Student: Which surface of the target does this antibody Fv cover? I number sequentially along each chain.

The target is plastocyanin from Mesorhizobium: MSAKIDRRLALQIGALALSAAAFGEKRAFADGKVTQIKVGKSADGSMGFDPKEVTITAGDTVEWSNETTFEHTVTPDADSTGKFEGTDSLKPKQKYSTTIKASADPIHYHCDFHPTMKGTIIVK

The starting design is: VH: EVQLVQSGAEVKKPGESLKISCKGSGYNFTDSWIGWVRQMPGKGLEWMGIIFPKKSIIRYSPSFQGQVTISADKSISTAYLQWSSLKASDTAMYYCAREVFNDGVEPYFAYWGQGTLVTVSS VL: QSVLTQPPSVSGAPGQRVTISCTGSSSNIGAGYFVHWYQQLPGTAPKLLIYGNNNRPSGVPDRFSGSKSGTSASLAITGLQSEDEADYYCQSEESLGNIRVFGGGTKLTVL

Predicted structure:
Amino acid sequence: MSAKIDRRLALQIGALALSAAAFGEKRAFADGKVTQIKVGKSADGSMGFDPKEVTITAGDTVEWSNETTFEHTVTPDADSTGKFEGTDSLKPKQKYSTTIKASADPIHYHCDFHPTMKGTIIVK
Amino acid sequence: EVQLVQSGAEVKKPGESLKISCKGSGYNFTDSWIGWVRQMPGKGLEWMGIIFPKKSIIRYSPSFQGQVTISADKSISTAYLQWSSLKASDTAMYYCAREVFNDGVEPYFAYWGQGTLVTVSS
Amino acid sequence: QSVLTQPPSVSGAPGQRVTISCTGSSSNIGAGYFVHWYQQLPGTAPKLLIYGNNNRPSGVPDRFSGSKSGTSASLAITGLQSEDEADYYCQSEESLGNIRVFGGGTKLTVL
């Protein structure tokens, strides 16, 4: 079981080729559940993380899927440094996944390129 | 107030190096993309490239990849455009422009520098 | 050879309506990228005129309007005035959001 997911491993062409297959099934690596977060436009036209807040169990995997035509980041906020690595480049149609460990406090994150894009992970 | 102030006009000879600057004020410099735009005499606007200073992420137009270097110094809120060896065909006006992101609105070049005229002649 | 095509010039008399087209393709405007418009008065830097297809920034008169349909965009100017004489550029993105592209520009002459 990987305790850490390398950004490059999540963005490798081989992984993208597999995820581009028409199957659309989850690619879970561990016994935990996979929670999906879409990066997309909301009804009001803003770009955002959907859901903006997710509640998971420690050991679950969170997967971000970029459904926009823009590049984004998934970056832990300063109060959440070290809770997960994030990615500096989430290109259109790319996915990024990471396993989330126990955390007593909410985990806050954002997109560096779009400062109003914010998200929260609560670990129960 | 947001301002982009560019360095002054330059007169250079072919083969010389040059680094021009664009200093941003009135906003958080590191959280915005800064782009460079060339306008040759009597011609239109050409996007050269863009930088996100916080992480030094740079994207070049294919026409300018390898022709110029874009950089930034966060400590003085300044972006740079640089040539290692100028050509006469580099004679142009060069603008910097800041991209703005608003909730509910996609990014656009909202703020422009005054331009830097670069003249390259023997 | 801009990937966004604009007419080189348009003209109109004061008070008339003119339109300036911006024709792209399925890899830019047709892929859902926004179109922005800039005005460049003679001897000055470009200035934002329309953003996000159809939004006017504060200070831009409502006689300027933008639209987008399919692979093309259009800037409309009604009630044409002599101070509208300028160059107009559309701008969008190409190739999965990494490259900004300008149209070739349109010189507007007020007769």

Tutor: It is a patch of loops and adjoining strands, mixing aromatic, polar and charged side chains. All structures and outcomes here are computed predictions, and real binding may differ.

Student: The first round is heavy-chain p.Gly104Phe, in CDR-H3. What happens?

Tutor: The starting design cannot be placed reliably on the target, so the glycine's contacts are unknown. The edit is strongly favored by the calculation and becomes the baseline. Phe104 lies against target Asp44, Gly45 and Ser46. These small residues probably leave room for a flat ring, and replacing glycine may also steady the loop.

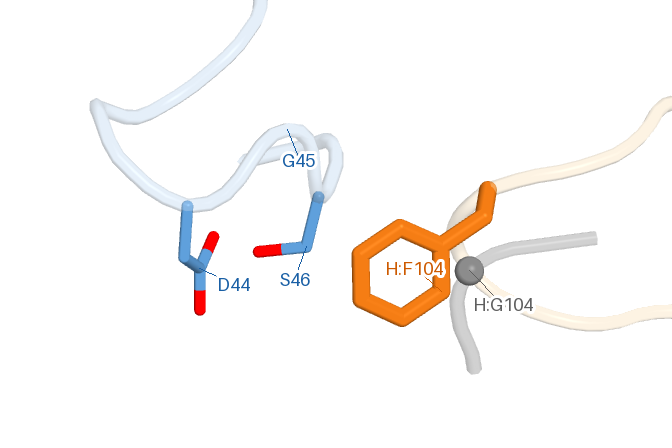
Heavy-chain p.Gly104Phe with the old binder laid onto the new pose, showing the old residue in gray, the new in orange, and target Asp44, Gly45 and Ser46 in blue. Only one of the repeated predictions is pictured each time, with dashes for its possible hydrogen bonds; the text counts only contacts that most of the models share.

Student: What about heavy-chain p.Glu106Ile, in the same loop?

Tutor: Glu106 hydrogen-bonds to target Thr69 and rests against Phe70. The variant is predicted to bind more weakly, so the baseline stands. Isoleucine keeps the Phe70 contact but cannot make that hydrogen bond, a likely cost. Neighbors shift too: heavy-chain Val105 gains target Met47 and His114, while heavy-chain Asp103 and Phe104 lose target Ser46, and Asp103 its bond to Thr116.

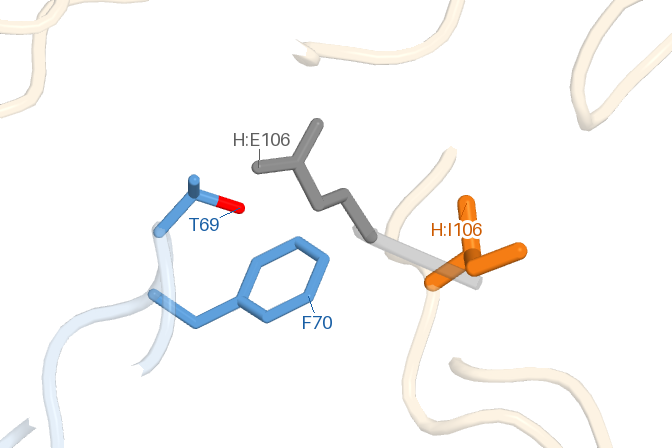
Heavy-chain p.Glu106Ile beside target Thr69 and Phe70.

Student: And heavy-chain p.Arg59Gln and p.Glu106Trp with light-chain p.Ala31Thr?

Tutor: Arg59, in CDR-H2, forms a salt bridge with target Glu71. Glu106 meets Thr69 and Phe70, and Ala31, in CDR-L1, grazes Thr69. The combination is expected to reduce affinity greatly and is dropped. No dependable pose remains. Losing the salt bridge or crowding in a tryptophan could each contribute.

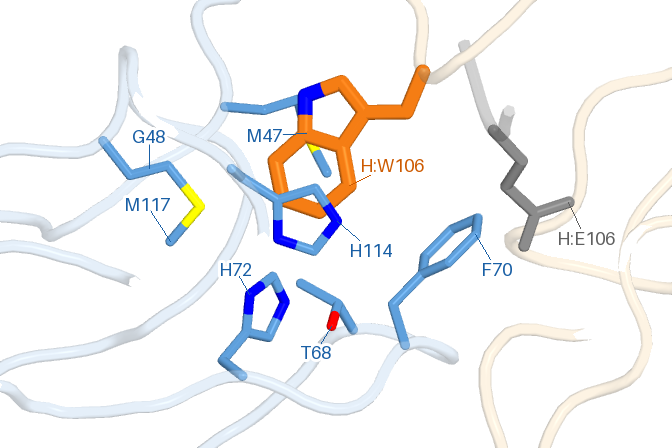
Heavy-chain p.Glu106Trp amid target residues including Met47, Phe70, His72 and His114.

Student: How does heavy-chain p.Phe101Tyr fare?

Tutor: This CDR-H3 ring sits against target Phe113, His114 and Pro115. Predicted binding is about the same, and the baseline stays. Tyrosine keeps His114 and hydrogen-bonds to the Phe113 backbone, perhaps offsetting the packing it gives up.

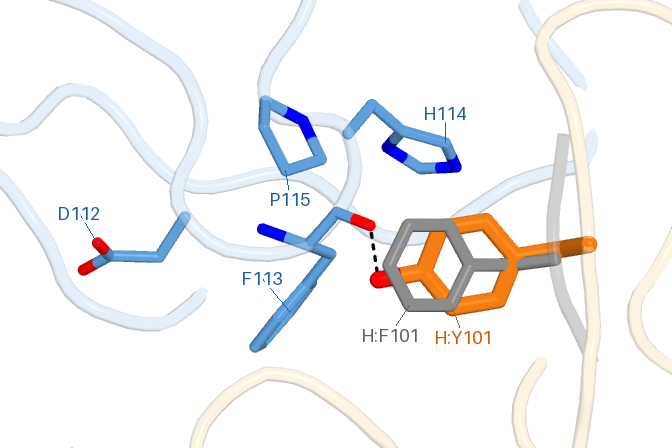
Heavy-chain p.Phe101Tyr with target Asp112, Phe113, His114 and Pro115.

Student: What of heavy-chain p.Lys54His and p.Glu106Ser with light-chain p.Leu96Glu?

Tutor: Lys54, in CDR-H2, makes a salt bridge to target Asp112. Glu106 contacts Thr69 and Phe70, and Leu96, in CDR-L3, brushes Lys91 and Pro92. The calculation strongly disfavors this set, which is discarded. Its placement is uncertain, but mostly neutral histidine would replace lysine's charge poorly, and serine may be too short to reach Thr69.

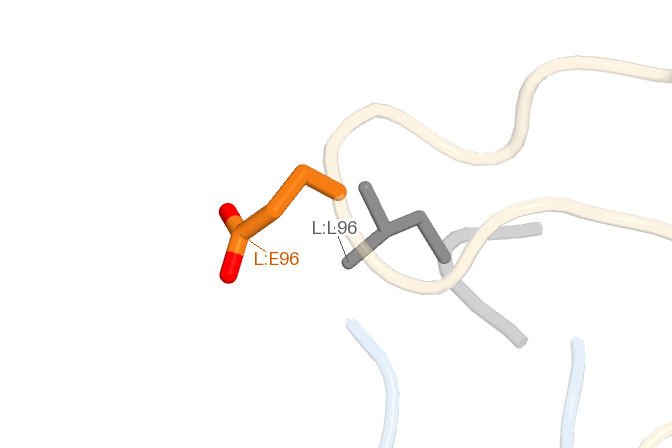
Light-chain p.Leu96Glu, with no target residue near enough to draw.

Student: What does light-chain p.Ser95Phe do?

Tutor: Ser95, in CDR-L3, only skims target Pro92. Expected affinity is essentially unchanged, so serine stays. The ring finds no lasting contact with the target, which may be why it adds nothing here.

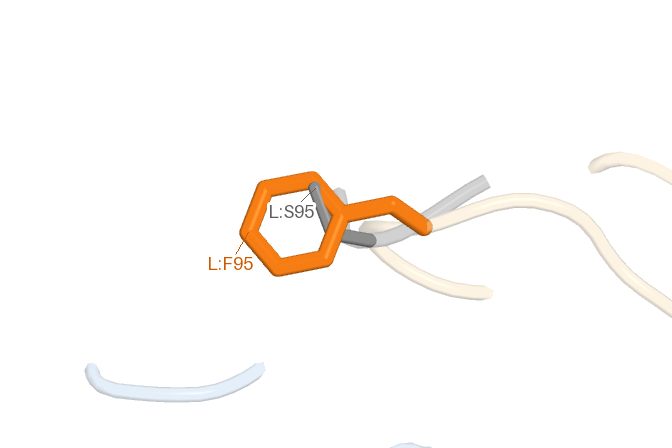
Light-chain p.Ser95Phe, with no target residue within drawing range.

Student: How about heavy-chain p.Ile57Asp and p.Asn102Met with light-chain p.Glu93Asp?

Tutor: Ile57, in CDR-H2, leans on target Asp88 and Phe113. Asn102, in CDR-H3, just reaches Met47, and Glu93, in CDR-L3, has no consistent partner. This variant is predicted to bind far more weakly and is set aside. It has no trustworthy pose. An aspartate near target Asp88 could be repelled, though that edit is not tested alone.

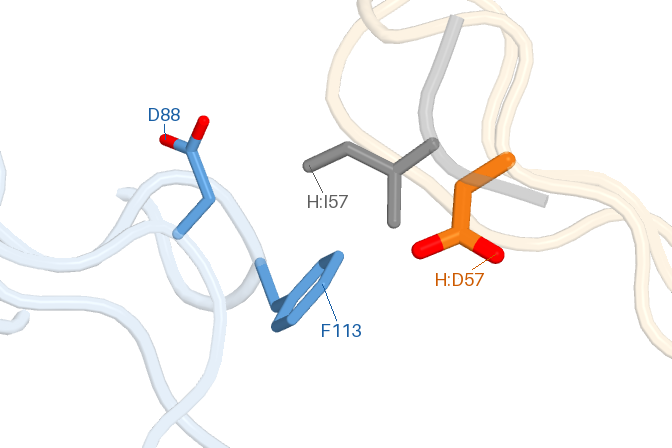
Heavy-chain p.Ile57Asp near target Asp88 and Phe113.

Student: And heavy-chain p.Lys55Leu, p.Arg59Met and p.Phe101Met together?

Tutor: Lys55, in CDR-H2, forms salt bridges with target Asp88 and Asp112 and hydrogen-bonds to Thr75. Arg59 pairs with Glu71, and Phe101 covers Phe113 through Pro115. A large reduction in affinity is expected, so the baseline holds. The model cannot settle on a pose, plausibly because positive charges facing acidic residues vanish along with an aromatic ring.

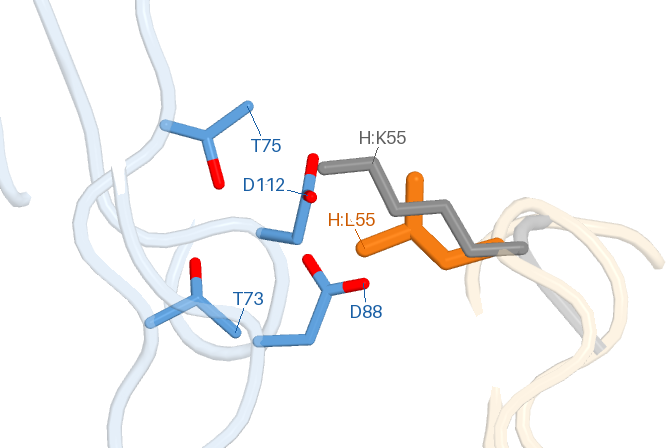
Heavy-chain p.Lys55Leu laid onto the baseline's pose, with target Thr73, Thr75, Asp88 and Asp112.

Student: What follows from heavy-chain p.Phe52Arg and p.Pro107Leu with light-chain p.Tyr33Ile?

Tutor: Phe52, in CDR-H2, presses against target Asp112 and Phe113, while Pro107, in CDR-H3, has no stable contact. Tyr33, in CDR-L1, touches Thr69 and hydrogen-bonds to its backbone. The round is heavily disfavored by the calculation and is not kept. Without a reliable pose, lost aromatic packing and an altered loop shape are only possible explanations.

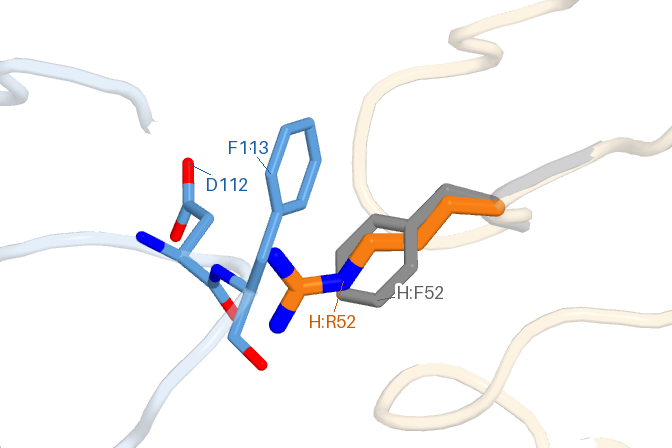
Heavy-chain p.Phe52Arg laid onto the baseline's pose, with target Asp112 and Phe113.

Student: What about heavy-chain p.Phe101Tyr with light-chain p.Tyr33Val and p.Glu93Arg?

Tutor: Phe101 covers target Phe113 through Pro115, Tyr33 bonds to the Thr69 backbone, and Glu93 lacks a steady partner. These edits are expected to enhance affinity, and all enter the baseline. Arg93 now hydrogen-bonds to the Thr69 backbone and lies along Phe70, while Val33 simply touches Thr69. Tyr101 contacts His114 and Pro115, and heavy-chain Ile57 loses target Asp88. Arginine's reach may explain the gain, but it is not isolated.

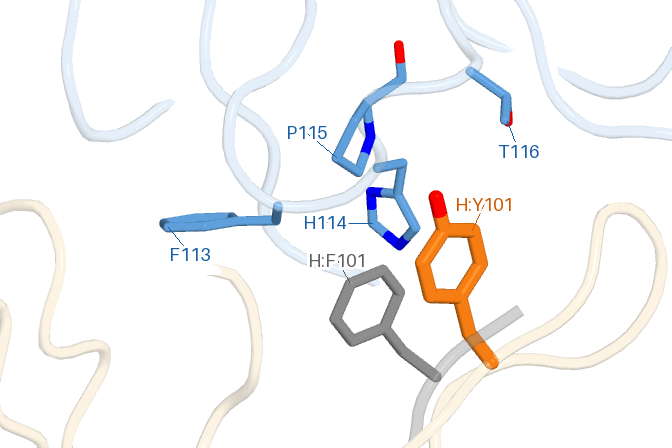
Heavy-chain p.Phe101Tyr with target Phe113, His114, Pro115 and Thr116.

Student: And heavy-chain p.Asp103Gln and p.Phe104Tyr with light-chain p.Ser95Phe?

Tutor: Asp103, in CDR-H3, hydrogen-bonds to target Thr116 and, backbone to backbone, to Met47. Phe104 covers Asp44 through Ser46, and Ser95 grazes Thr69 and Pro92. The variant is predicted to bind more tightly and becomes the baseline. Gln103 keeps the backbone bond, loses Thr116 and touches Ser46, while Tyr104 covers Gly45 and Ser46. Phe95 now nestles against Thr69, Pro92 and Lys93, although heavy-chain Arg59 comes near the similarly charged target Lys91. The added packing may help, and Phe95's contacts seem to depend on its surroundings.

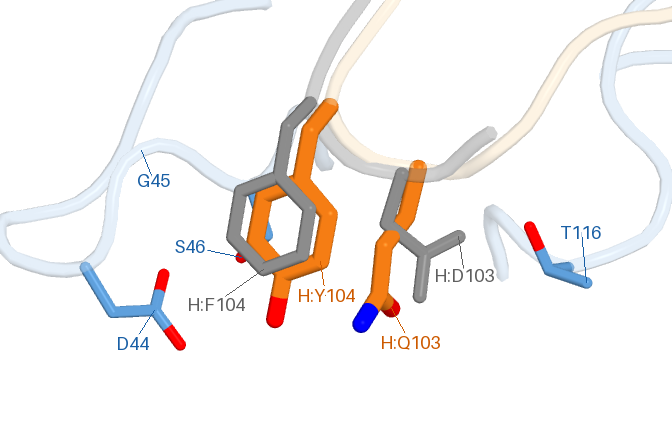
Heavy-chain p.Phe104Tyr and p.Asp103Gln with target Asp44, Gly45, Ser46 and Thr116.

Student: How does heavy-chain p.Ile57Met fare with light-chain p.Ala31Val and p.Arg93Asp?

Tutor: Ile57 touches target Phe113, Ala31 skims Thr69, and Arg93 engages Phe70 and the Thr69 backbone. Weaker binding is predicted, leaving the baseline in place. Met57 keeps Phe113 and adds Asp88, and Val31 still skims Thr69, but Asp93 loses the hydrogen bond and hardly reaches Phe70. That loss is the likeliest cause, though the edits come together.

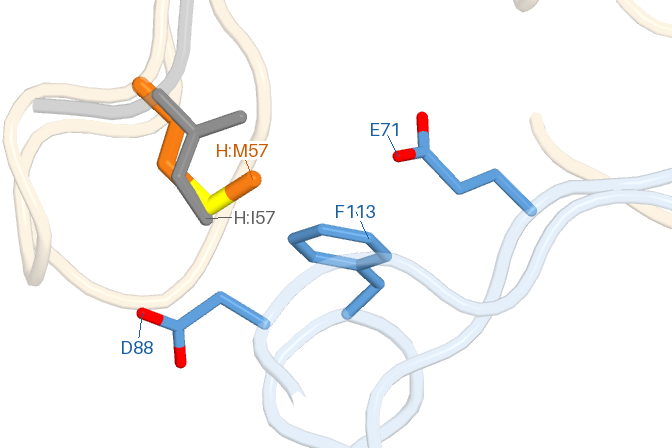
Heavy-chain p.Ile57Met among target Glu71, Asp88 and Phe113.

Student: What does heavy-chain p.Tyr104Phe do alone?

Tutor: Tyr104 lies over target Gly45 and Ser46. The calculation has no real preference, so tyrosine stays. Phenylalanine covers the same residues, suggesting that the hydroxyl is dispensable and that the earlier gain comes from heavy-chain Gln103, light-chain Phe95 or both.

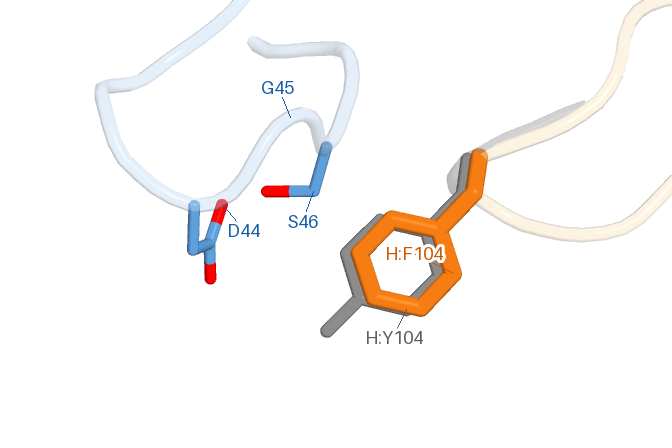
Heavy-chain p.Tyr104Phe beside target Asp44, Gly45 and Ser46.

Student: And light-chain p.Asn98Met?

Tutor: Asn98, in CDR-L3, hydrogen-bonds to target Glu71. Predicted affinity hardly moves, and asparagine is retained. Methionine fits against Phe70, Glu71 and Pro92, apparently trading the bond for packing of similar worth.

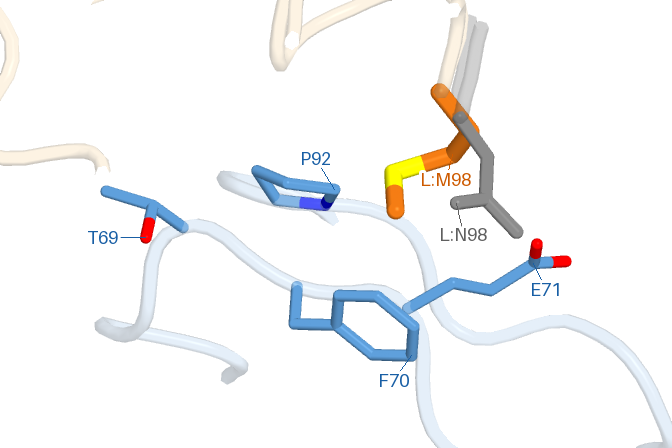
Light-chain p.Asn98Met with target Thr69, Phe70, Glu71 and Pro92.

Student: What of heavy-chain p.Gln103Val with light-chain p.Arg93Tyr and p.Asn98Tyr?

Tutor: Gln103 meets target Ser46 and the Met47 backbone, Arg93 holds Thr69 and Phe70, and Asn98 bonds to Glu71. The set is disfavored by the calculation and is not carried forward. Val103 preserves its position's contacts, but Tyr93 has no steady partner and Tyr98 only brushes Glu71 and Lys91. Heavy-chain Lys54 also loses its packing against target Asp112, and heavy-chain Tyr101 a hydrogen bond to the Thr116 backbone. The lost polar contacts probably matter, though no single edit can be blamed.

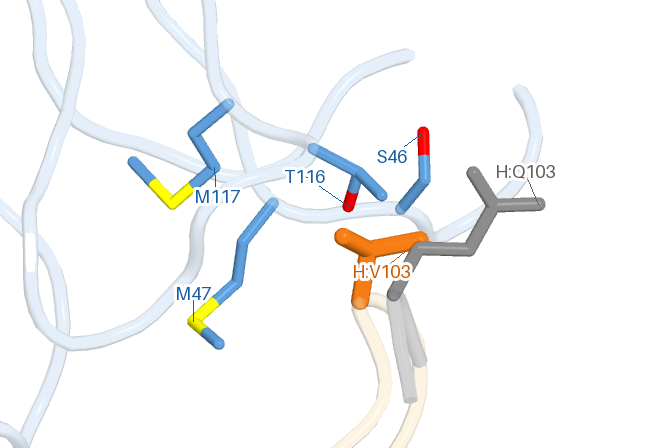
Heavy-chain p.Gln103Val near target Ser46, Met47, Thr116 and Met117.

Student: Which design ranks highest overall?

Tutor: The baseline from round eleven, which has a confidently modelled interface and is predicted to bind far more tightly than the start. It carries heavy-chain p.Phe101Tyr, p.Asp103Gln and p.Gly104Tyr, with light-chain p.Tyr33Val, p.Glu93Arg and p.Ser95Phe.

Its sequence is: VH: EVQLVQSGAEVKKPGESLKISCKGSGYNFTDSWIGWVRQMPGKGLEWMGIIFPKKSIIRYSPSFQGQVTISADKSISTAYLQWSSLKASDTAMYYCAREVYNQYVEPYFAYWGQGTLVTVSS VL: QSVLTQPPSVSGAPGQRVTISCTGSSSNIGAGVFVHWYQQLPGTAPKLLIYGNNNRPSGVPDRFSGSKSGTSASLAITGLQSEDEADYYCQSREFLGNIRVFGGGTKLTVL

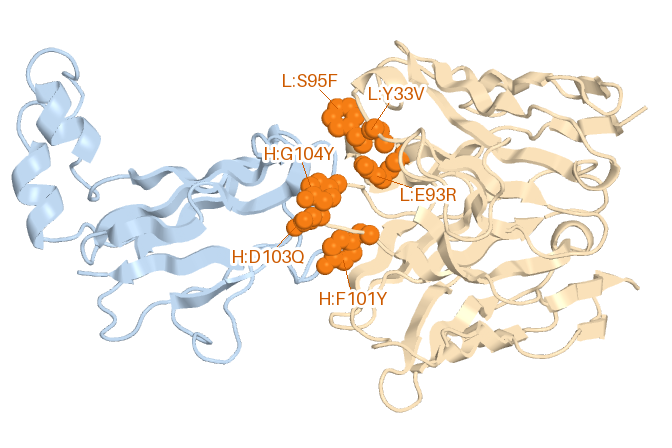
The whole final complex, with the target pale blue, the binder pale orange, and side chains that differ from the start as orange spheres.

Student: So what does this target want from a binder?

Tutor: Most clearly, the predictions favor an aromatic ring, phenylalanine or tyrosine, at heavy-chain 104 over target Gly45 and Ser46. Either ring also serves at heavy-chain 101, beside target His114, while heavy-chain 103 holds target Met47 through its backbone.

They also favor heavy-chain Lys54, Lys55 and Arg59 facing the target's acidic Asp112, Asp88 and Glu71, and hydrophobic heavy-chain Trp33, Phe52 and Ile57 around target Phe113. That advice rests on modelled contacts and combined edits.

Around target Thr69 and Phe70, they favor long side chains that both pack and hydrogen-bond, as heavy-chain Glu106 and light-chain Arg93 do. Light-chain Phe95 can add packing nearby, and light-chain 98 accepts asparagine or methionine. The predictions argue against glycine at heavy-chain 104 and isoleucine at heavy-chain 106, and, less certainly, against removing CDR-H2's positive charges or placing acids at heavy-chain 57 or light-chain 93.